Scientist: The target is nucleoid-associated protein CMP77_07365 from Flavobacterium sp.: MFGDIMGMMGKIKETQQKIEETKKRLDTVLVDEQSNDGLLKITLTANRQVKAITVDDSLLEDKEQLEDYLIMVMNKALDKASAVNEAELGAVAKEGMPNIPGLDMFS

The starting nanobody, numbered sequentially along its chain, is: QVQLQESGGGLVQAGGSLRLSCAASGSFTDIRPMGWYRQAPGKQRELVAHSLSSGRTYYADSVKGRFTISRDNAKNTVYLQMNSLKPEDTAVYYCNALVRLRDGYLDDYWGQGTQVTVSS

Backbone model:
């Protein structure tokens, strides 16, 4: 009984360390999105930091078109980065705490 | 809570014409660009034409002079008049729109697609 509680506490601390390590690693994990015609490309980290935006010259001819493309592609890129971030962190947290009764990991 | 419904696809002989329609419905405040993409089997989806909220239009080089996009903002509907159709125009045509929702966010929406088949 007492050893089981102490073992669980040690597992929780290891999991917290793995989560912090994963957060740092996710700064180097890149996600890419682009418009369906490839004229606008955006690269983010899995921590939602913008690394690159590439704009085809044809989009520079109309401000409204460029702005609409930016909104579409950026929102999709952010959704993709968030999905990767949540999947990676959730997997690490779930792996570390499967024996906690009634606790669903990070829903 | 936004739906785009395409209509007007079908089978047509080369040199013929078709007119596609796409109507937007649901809960939104306005529609920004609205237009058409197409996807042939084994190919990536490509832009065909866009109509911006300002009325300005853009066309892929492969359809310039043959296709005309127009929109009716009162009906939230975009049309694609396709003339001088060629077998390479055969594809599923998808309506796409960037829609401003009532909370102020912009998001893009797609229709389910309508098949256009051009026989030689």
């Amino acid at each position: 009984m007492f050893g089981d509680i102490m073992g669980m506490m040690g597992k929780i601390k290891e999991t917290q360390q793995k989560i912090e390590e994963t957060k740092k690693r996710l700064d180097t994990v890149l996600v890419d999105e682009q418009s369906n015609d490839g004229l606008l490309k955006i690269t983010l980290t899995a921590n939602r930091q913008v690394k690159a935006i590439t704009v085809d010259d044809s989009l520079l001819e109309d401000k409204e078109q460029l702005e609409d493309y930016l909104i579409m592609v950026m929102n999709k890129a952010l959704d993709k980065a968030s999905a990767v971030n949540e999947a990676e962190l959730g997997a690490v947290a779930k792996e570390g705490m499967p024996n906690i009764p009634g606790l669903d990991m990070f829903s | 809570q936004v739906q785009l419904q395409e209509s007007g696809g079908g089978l047509v002989q080369a040199g013929g014409s078709l007119r596609l329609s796409c109507a937007a419905s649901g809960s939104f405040t306005d529609i920004r660009p609205m237009g058409w993409y197409r996807q042939a089997p084994g190919k990536q989806r490509e832009l065909v034409a866009h109509s911006l909220s300002s009325g300005r239009t853009y066309y892929a080089d492969s359809v310039k002079g043959r296709f005309t996009i127009s929109r009716d903002n009162a009906k939230n509907t975009v049309y694609l008049q396709m003339n001088s159709l060629k077998p390479e125009d055969t594809a599923v045509y998808y309506c796409n729109a960037l829609v401003r929702l009532r909370d102020g966010y912009l998001d893009d929406y797609w229709g389910q697609g309508t098949q256009v088949t051009v026989s030689s």

All structures and binding changes here are computed predictions, not measurements.

Is this binder improved by D108E? Its D108, in CDR3, rests against the target's M72 and forms a salt bridge with K76.

Colleague: It appears not; predicted binding worsens. The variant has no reliable placement on the target. Glutamate keeps the charge but is a carbon longer, so reach may matter as well as charge.

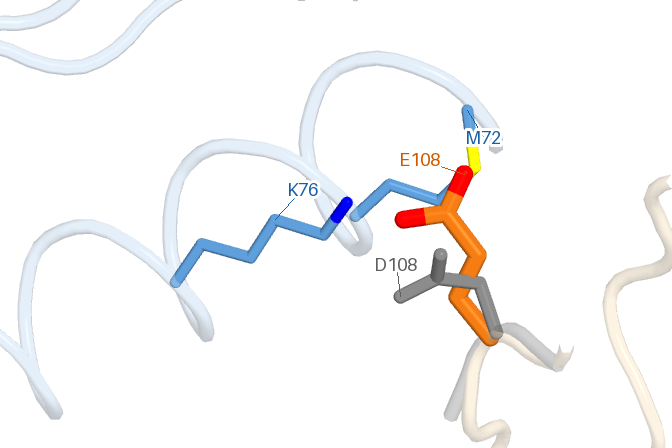
Binder edit D108E near M72 and K76, with the old side chain gray, the new one orange and target residues blue. In every panel, a dashed line is a polar contact in that particular model; the discussion ignores those that don't recur across predictions.

Scientist: Is H50I predicted to make it bind better? The binder's H50, in CDR2, only grazes target Q65 and Y69.

Colleague: No, it is predicted to bind worse, and its position becomes uncertain. Such faint contacts don't explain the loss, though isoleucine does remove a ring capable of hydrogen bonding.

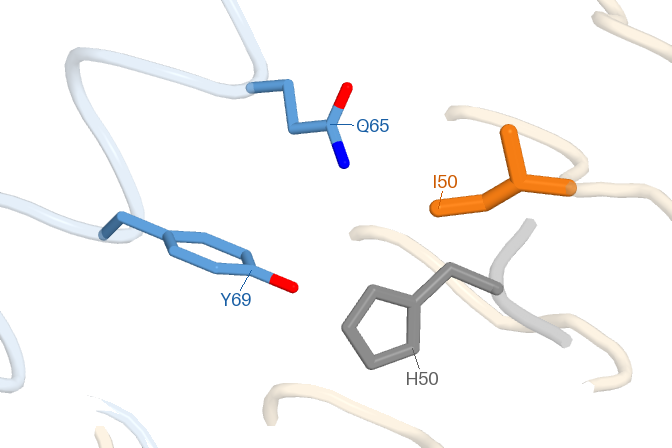
Binder edit H50I near target Q65 and Y69.

Scientist: Would swapping the current lead for the S53R variant help? In CDR2, S53 hydrogen-bonds to target E64 through both backbone and side chain.

Colleague: No, it's a lateral change in the predictions, so the lead stays. R53 hardly reaches E64. Binder S54 gains a hydrogen bond to target D62 and binder R56 a salt bridge to E61, but P33, R56 and Y58 each lose some packing. The gains and losses seem to cancel.

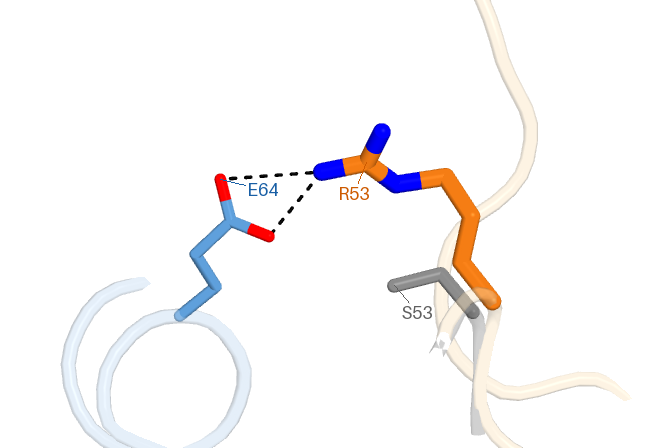
Binder edit S53R near target E64.

Scientist: What would you anticipate from S53K, L98K, L106H and D108W together? S53 bonds to target E64. In CDR3, L98 lies against D68 and M72, L106 touches I71 and bonds to N75 through its backbone, and D108 pairs with K76.

Colleague: A large predicted decline, with no convincing arrangement of the complex. Losing two greasy leucines and a salt bridge could be costly, but the edits can't be judged separately.

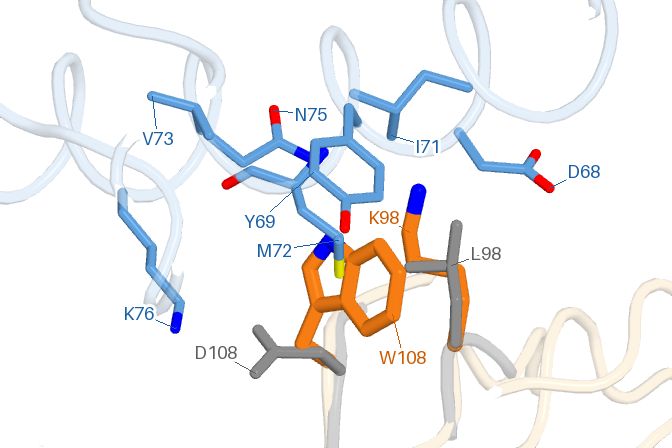
Binder edits L98K and D108W near target D68, M72 and K76.

Scientist: Is the binder improved by R32E, R56K, N96I and L106Y? R32 in CDR1 and R56 in CDR2 form salt bridges with target D68 and D62, respectively. In CDR3, N96 brushes M72 and L106 sits on I71.

Colleague: It appears not; modelled binding is far worse, and no clear pose emerges. Turning R32 negative beside an aspartate could cause repulsion, though any of the edits may contribute.

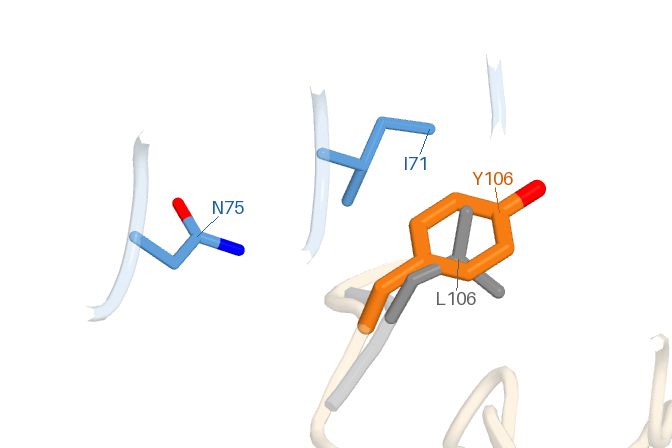
Binder edit L106Y near target I71 and N75.

Scientist: Are L52F, R56E, Y58Q and D108V expected to make it bind better? In CDR2, L52 touches target E64 and Q65, R56 pairs with D62, and Y58 bonds to D62 and leans on Q65. D108 pairs with K76.

Colleague: No, predicted binding falls, and the docking is unresolved. The set removes the charges behind two salt bridges and puts an acid near target D62. That is a plausible cause, but an untested one.

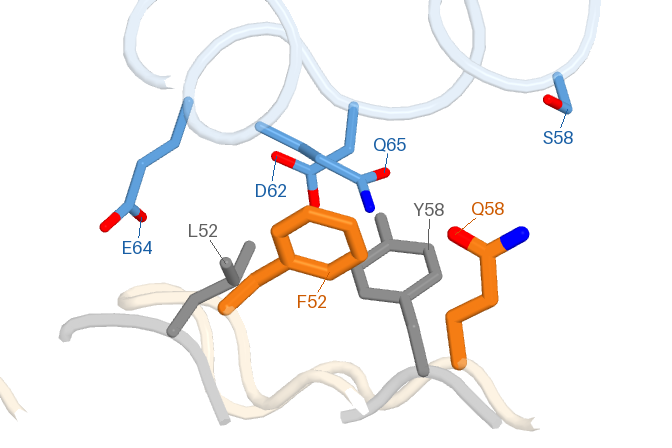
Binder edits Y58Q and L52F near target D62, E64 and Q65.

Scientist: Would the L106M variant improve on the current lead? L106 has that contact with target I71 and the backbone bond to N75.

Colleague: No, it is predicted to be about level, and we leave it behind. M106 lies against D68 and I71 without the N75 bond. Binder D107 gains a salt bridge to K76, while binder Y58 slips off Q65. A flexible hydrophobic chain seems an adequate substitute here.

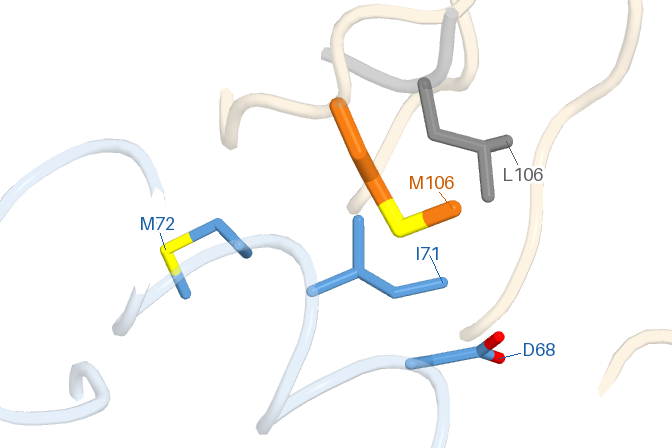
Binder edit L106M near target D68, I71 and M72.

Scientist: What would you anticipate from S53T, at the serine that hydrogen-bonds to target E64?

Colleague: A decline in computed binding, with no trustworthy pose. Threonine keeps the hydroxyl, and the much larger arginine was tolerated, so size alone can't explain it. Branching close to the backbone may disturb the loop.

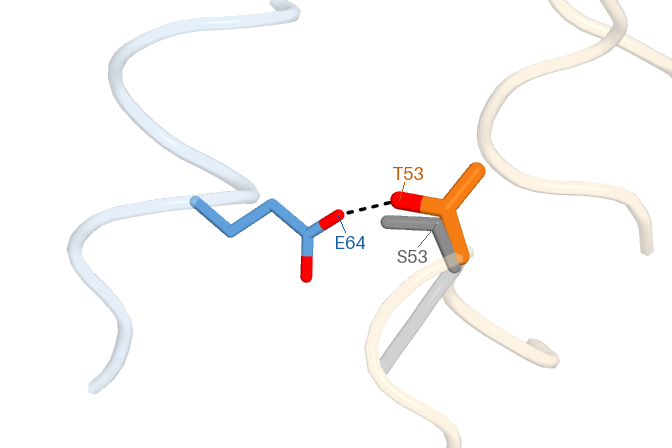
Binder edit S53T near target E64.

Scientist: Is the binder improved by D108R? That again replaces the aspartate touching target M72 and K76.

Colleague: It appears not; predicted binding drops sharply, and the binder can't be placed reliably. Arginine would set a positive charge against the target's lysine. Together with D108E, this suggests the position wants a short acid.

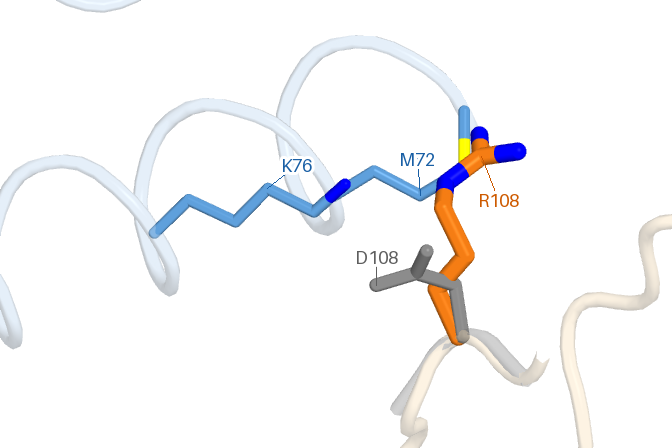
Binder edit D108R near target M72 and K76.

Scientist: Is P33Q predicted to make it bind better? P33, in CDR1, rests on target D68.

Colleague: Yes, predicted binding goes up greatly, and this becomes the current lead. Q33 hydrogen-bonds to target Q65 and Y69 and lies against the Y69 ring. Its amide can donate and accept hydrogen bonds, which proline's side chain cannot, and that probably anchors the loop to this helix.

Nearby contacts shift too. The binder's framework Y37 bonds to the backbone of target D37, S54 bonds to D62, and L98 meets Y69. Binder S53 loses its side-chain bond to E64, and Y58 its packing on Q65.

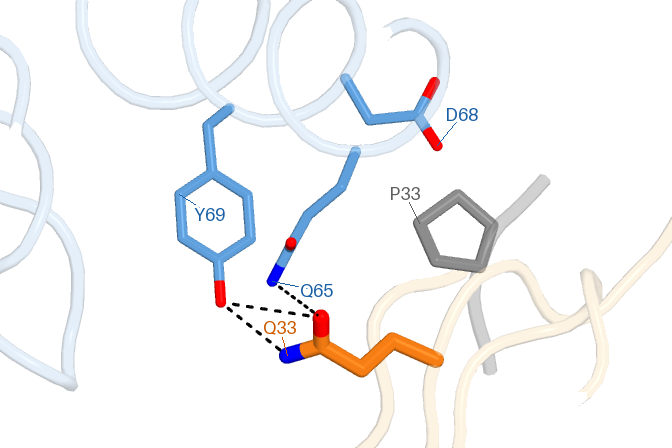
Binder edit P33Q near target Q65, D68 and Y69.

Scientist: Would adding Q33I, L52F, S53L and Y58K improve the current lead? Q33 bonds to target Q65 and Y69, and L52 now lies against D62 and Q65. S53 skims E64, while Y58 lightly touches target S58, E61, D62 and Q65.

Colleague: No, the predictions show a setback. I33 still touches Y69 but makes no hydrogen bonds. F52 meets Q65 and Y69, L53 finds no lasting partner, and K58 reaches target L39. Losing the glutamine's bonds is a likely cost, although this trial doesn't isolate it.

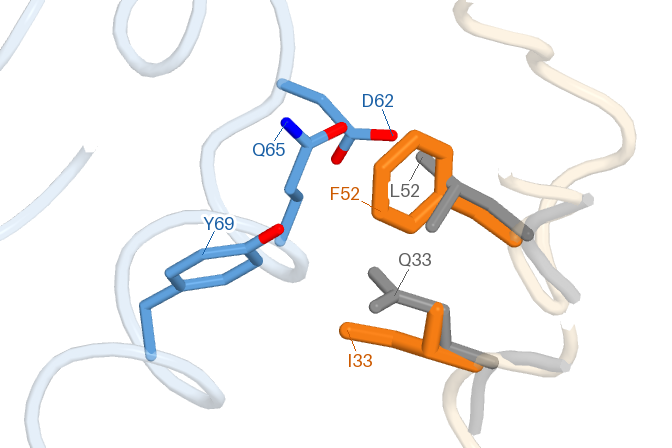
Binder edits Q33I and L52F near target D62, Q65 and Y69.

Scientist: What would you anticipate from R32N, S54I, R56N and L106R? In the current lead, R32 forms salt bridges with target E64 and D68, S54 bonds to D62, R56 pairs with E61, and L106 covers D68 and I71.

Colleague: A steep predicted decline, leaving the binding geometry uncertain. Two positive charges and a hydroxyl vanish from the side facing an acidic surface, and a charge arrives beside hydrophobic I71. Each could plausibly hurt.

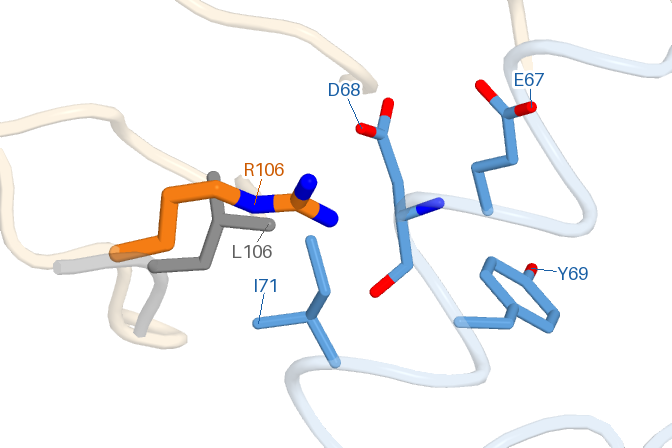
Binder edit L106R near target D68 and I71.

Scientist: Is the binder improved by Q33A, M34W, Y58A and V99A? Q33 holds target Q65 and Y69, and Y58 makes only glancing contacts. M34 in CDR1 and V99 in CDR3 have no consistent target partner.

Colleague: It appears not; modelled binding worsens. A33 touches Y69 without hydrogen bonding, and the other new residues stay clear of the target. Binder R32, H50 and S53 pick up contacts, while S54 and R56 lose some. The result again fits a need for the amide at 33, but a bulky W34 could also unsettle the fold.

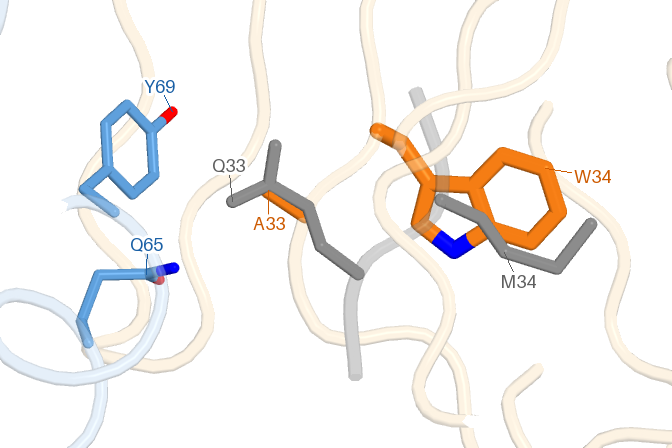
Binder edits Q33A and M34W near target Q65 and Y69.

Scientist: Are L52F, S53R, R56K and Y58R, all in CDR2, predicted to make it bind better? L52 touches target D62 and Q65, and S53 grazes E64. R56 has a salt bridge to E61 and a bond to its backbone, while Y58 sits loosely near target S58.

Colleague: Yes, predicted binding goes up, and this is now the current lead. F52 spreads across D62, E64, Q65 and D68, and R53 forms a salt bridge with E64. K56 keeps the E61 pairing and bonds to Q65 and the backbone of target S58. Binder R58 lies against target L39 and bonds to S58. Binder L98 does lose touch with Y69.

A broader ring and extra positive charge probably suit this acidic stretch. The credit belongs to the set, since S53R alone was neutral in the starting design, and L52F and R56K both appeared in combinations that fared worse.

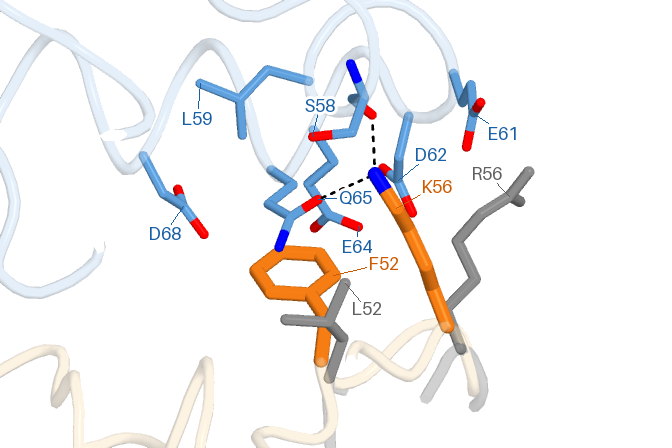
Binder edits R56K and L52F near target S58, E61, D62 and Q65.

Scientist: Would a variant with R53G, K56A, R100K and D108N improve on that lead? R53 pairs with target E64 and K56 with E61. In CDR3, R100 pairs with D68, while D108 bonds to N36, touches M72 and pairs with K76.

Colleague: No, it is a major predicted setback. G53 and K100 have no stable target contact, A56 merely brushes D62, and N108 keeps only the N36 bond. Binder R58 shifts its bond to the backbone of target S58. All the edited positions lose their salt bridges, which probably accounts for the drop collectively.

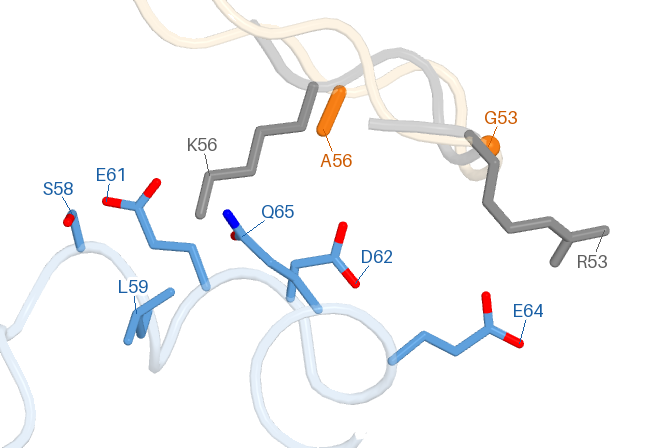
Binder edits K56A and R53G near target E61, D62 and E64.

Scientist: What would you anticipate from R58F? The binder's R58 rests on target L39 and hydrogen-bonds to target S58.

Colleague: A decline in predicted binding. F58 touches both residues but cannot make the hydrogen bond. Binder F52 also loses E64 and D68, and K56 loses its bond to the target backbone. The arginine may help hold the rest of CDR2 in place.

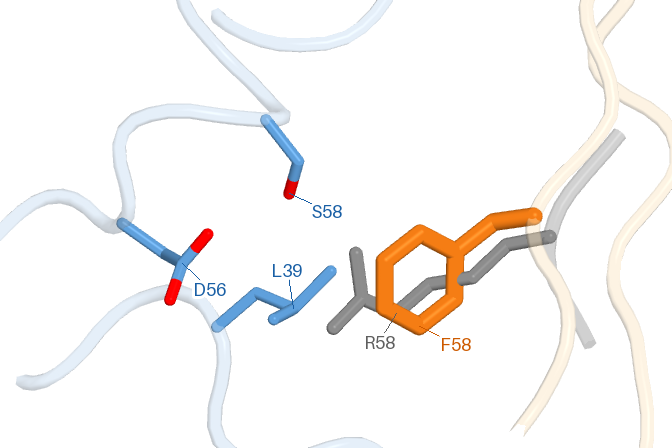
Binder edit R58F near target L39, D56 and S58.

Scientist: Is the binder improved by R58M, replacing that same arginine beside target L39 and S58?

Colleague: It appears not; computed binding worsens. M58 keeps only the L39 contact, and binder F52 and K56 suffer the same losses as before. Neither a ring nor a flexible greasy chain matches arginine, suggesting that its charged, hydrogen-bonding tip matters in this version of the loop.

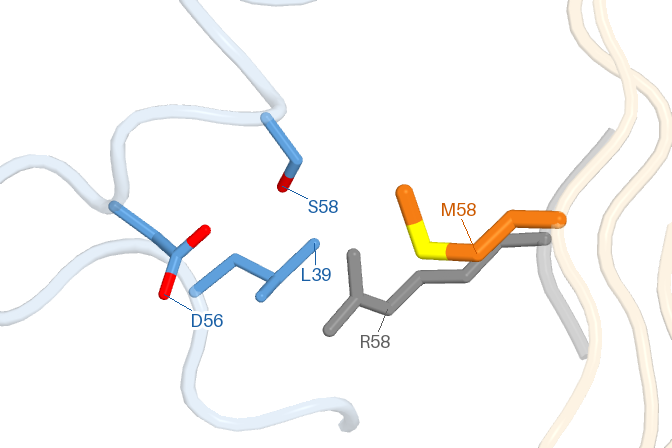
Binder edit R58M near target L39, D56 and S58.

Scientist: Which design comes out best overall?

Colleague: The one carrying P33Q, L52F, S53R, R56K and Y58R. It is predicted to bind far better than the start, with moderate confidence in the interface. Its sequence is: QVQLQESGGGLVQAGGSLRLSCAASGSFTDIRQMGWYRQAPGKQRELVAHSFRSGKTRYADSVKGRFTISRDNAKNTVYLQMNSLKPEDTAVYYCNALVRLRDGYLDDYWGQGTQVTVSS

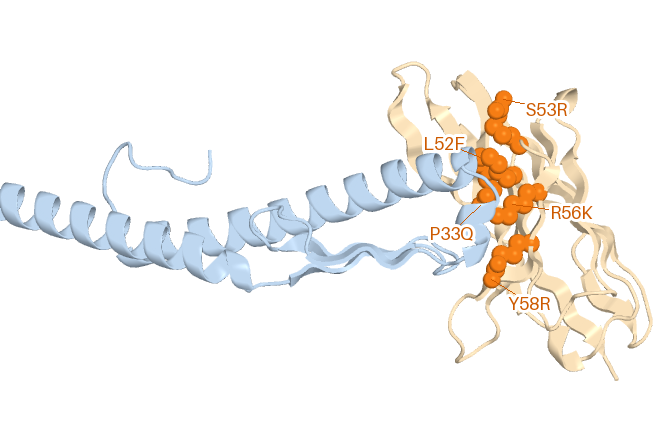
The whole final complex, with the target pale blue, the binder pale orange and side chains that differ from the start as orange spheres.

Scientist: What does this target want from a binder?

Colleague: The predictions favor glutamine at binder position 33, hydrogen-bonding to target Q65 and Y69, which is the clearest gain from a single edit. They favor positive side chains facing the target's acidic E61, E64 and D68, supplied by binder R32, R53, K56 and R100, though that evidence comes mostly from grouped edits. Within CDR2, F52 provides broad packing, S54 bonds to target D62, and R58 combines packing on target L39 with a bond to S58.

In CDR3, they favor hydrophobic residues at 98 and 106 against target M72 and I71, and a short acid at 108 opposite K76. The binder's H50 and framework Y37, L47 and W110 complete the interface around target N36 and D37.

The predictions argue against lengthening D108 or reversing its charge, against isoleucine at 50 or threonine at 53, and against a purely hydrophobic replacement for R58. Stripping several salt bridges at once also fares poorly.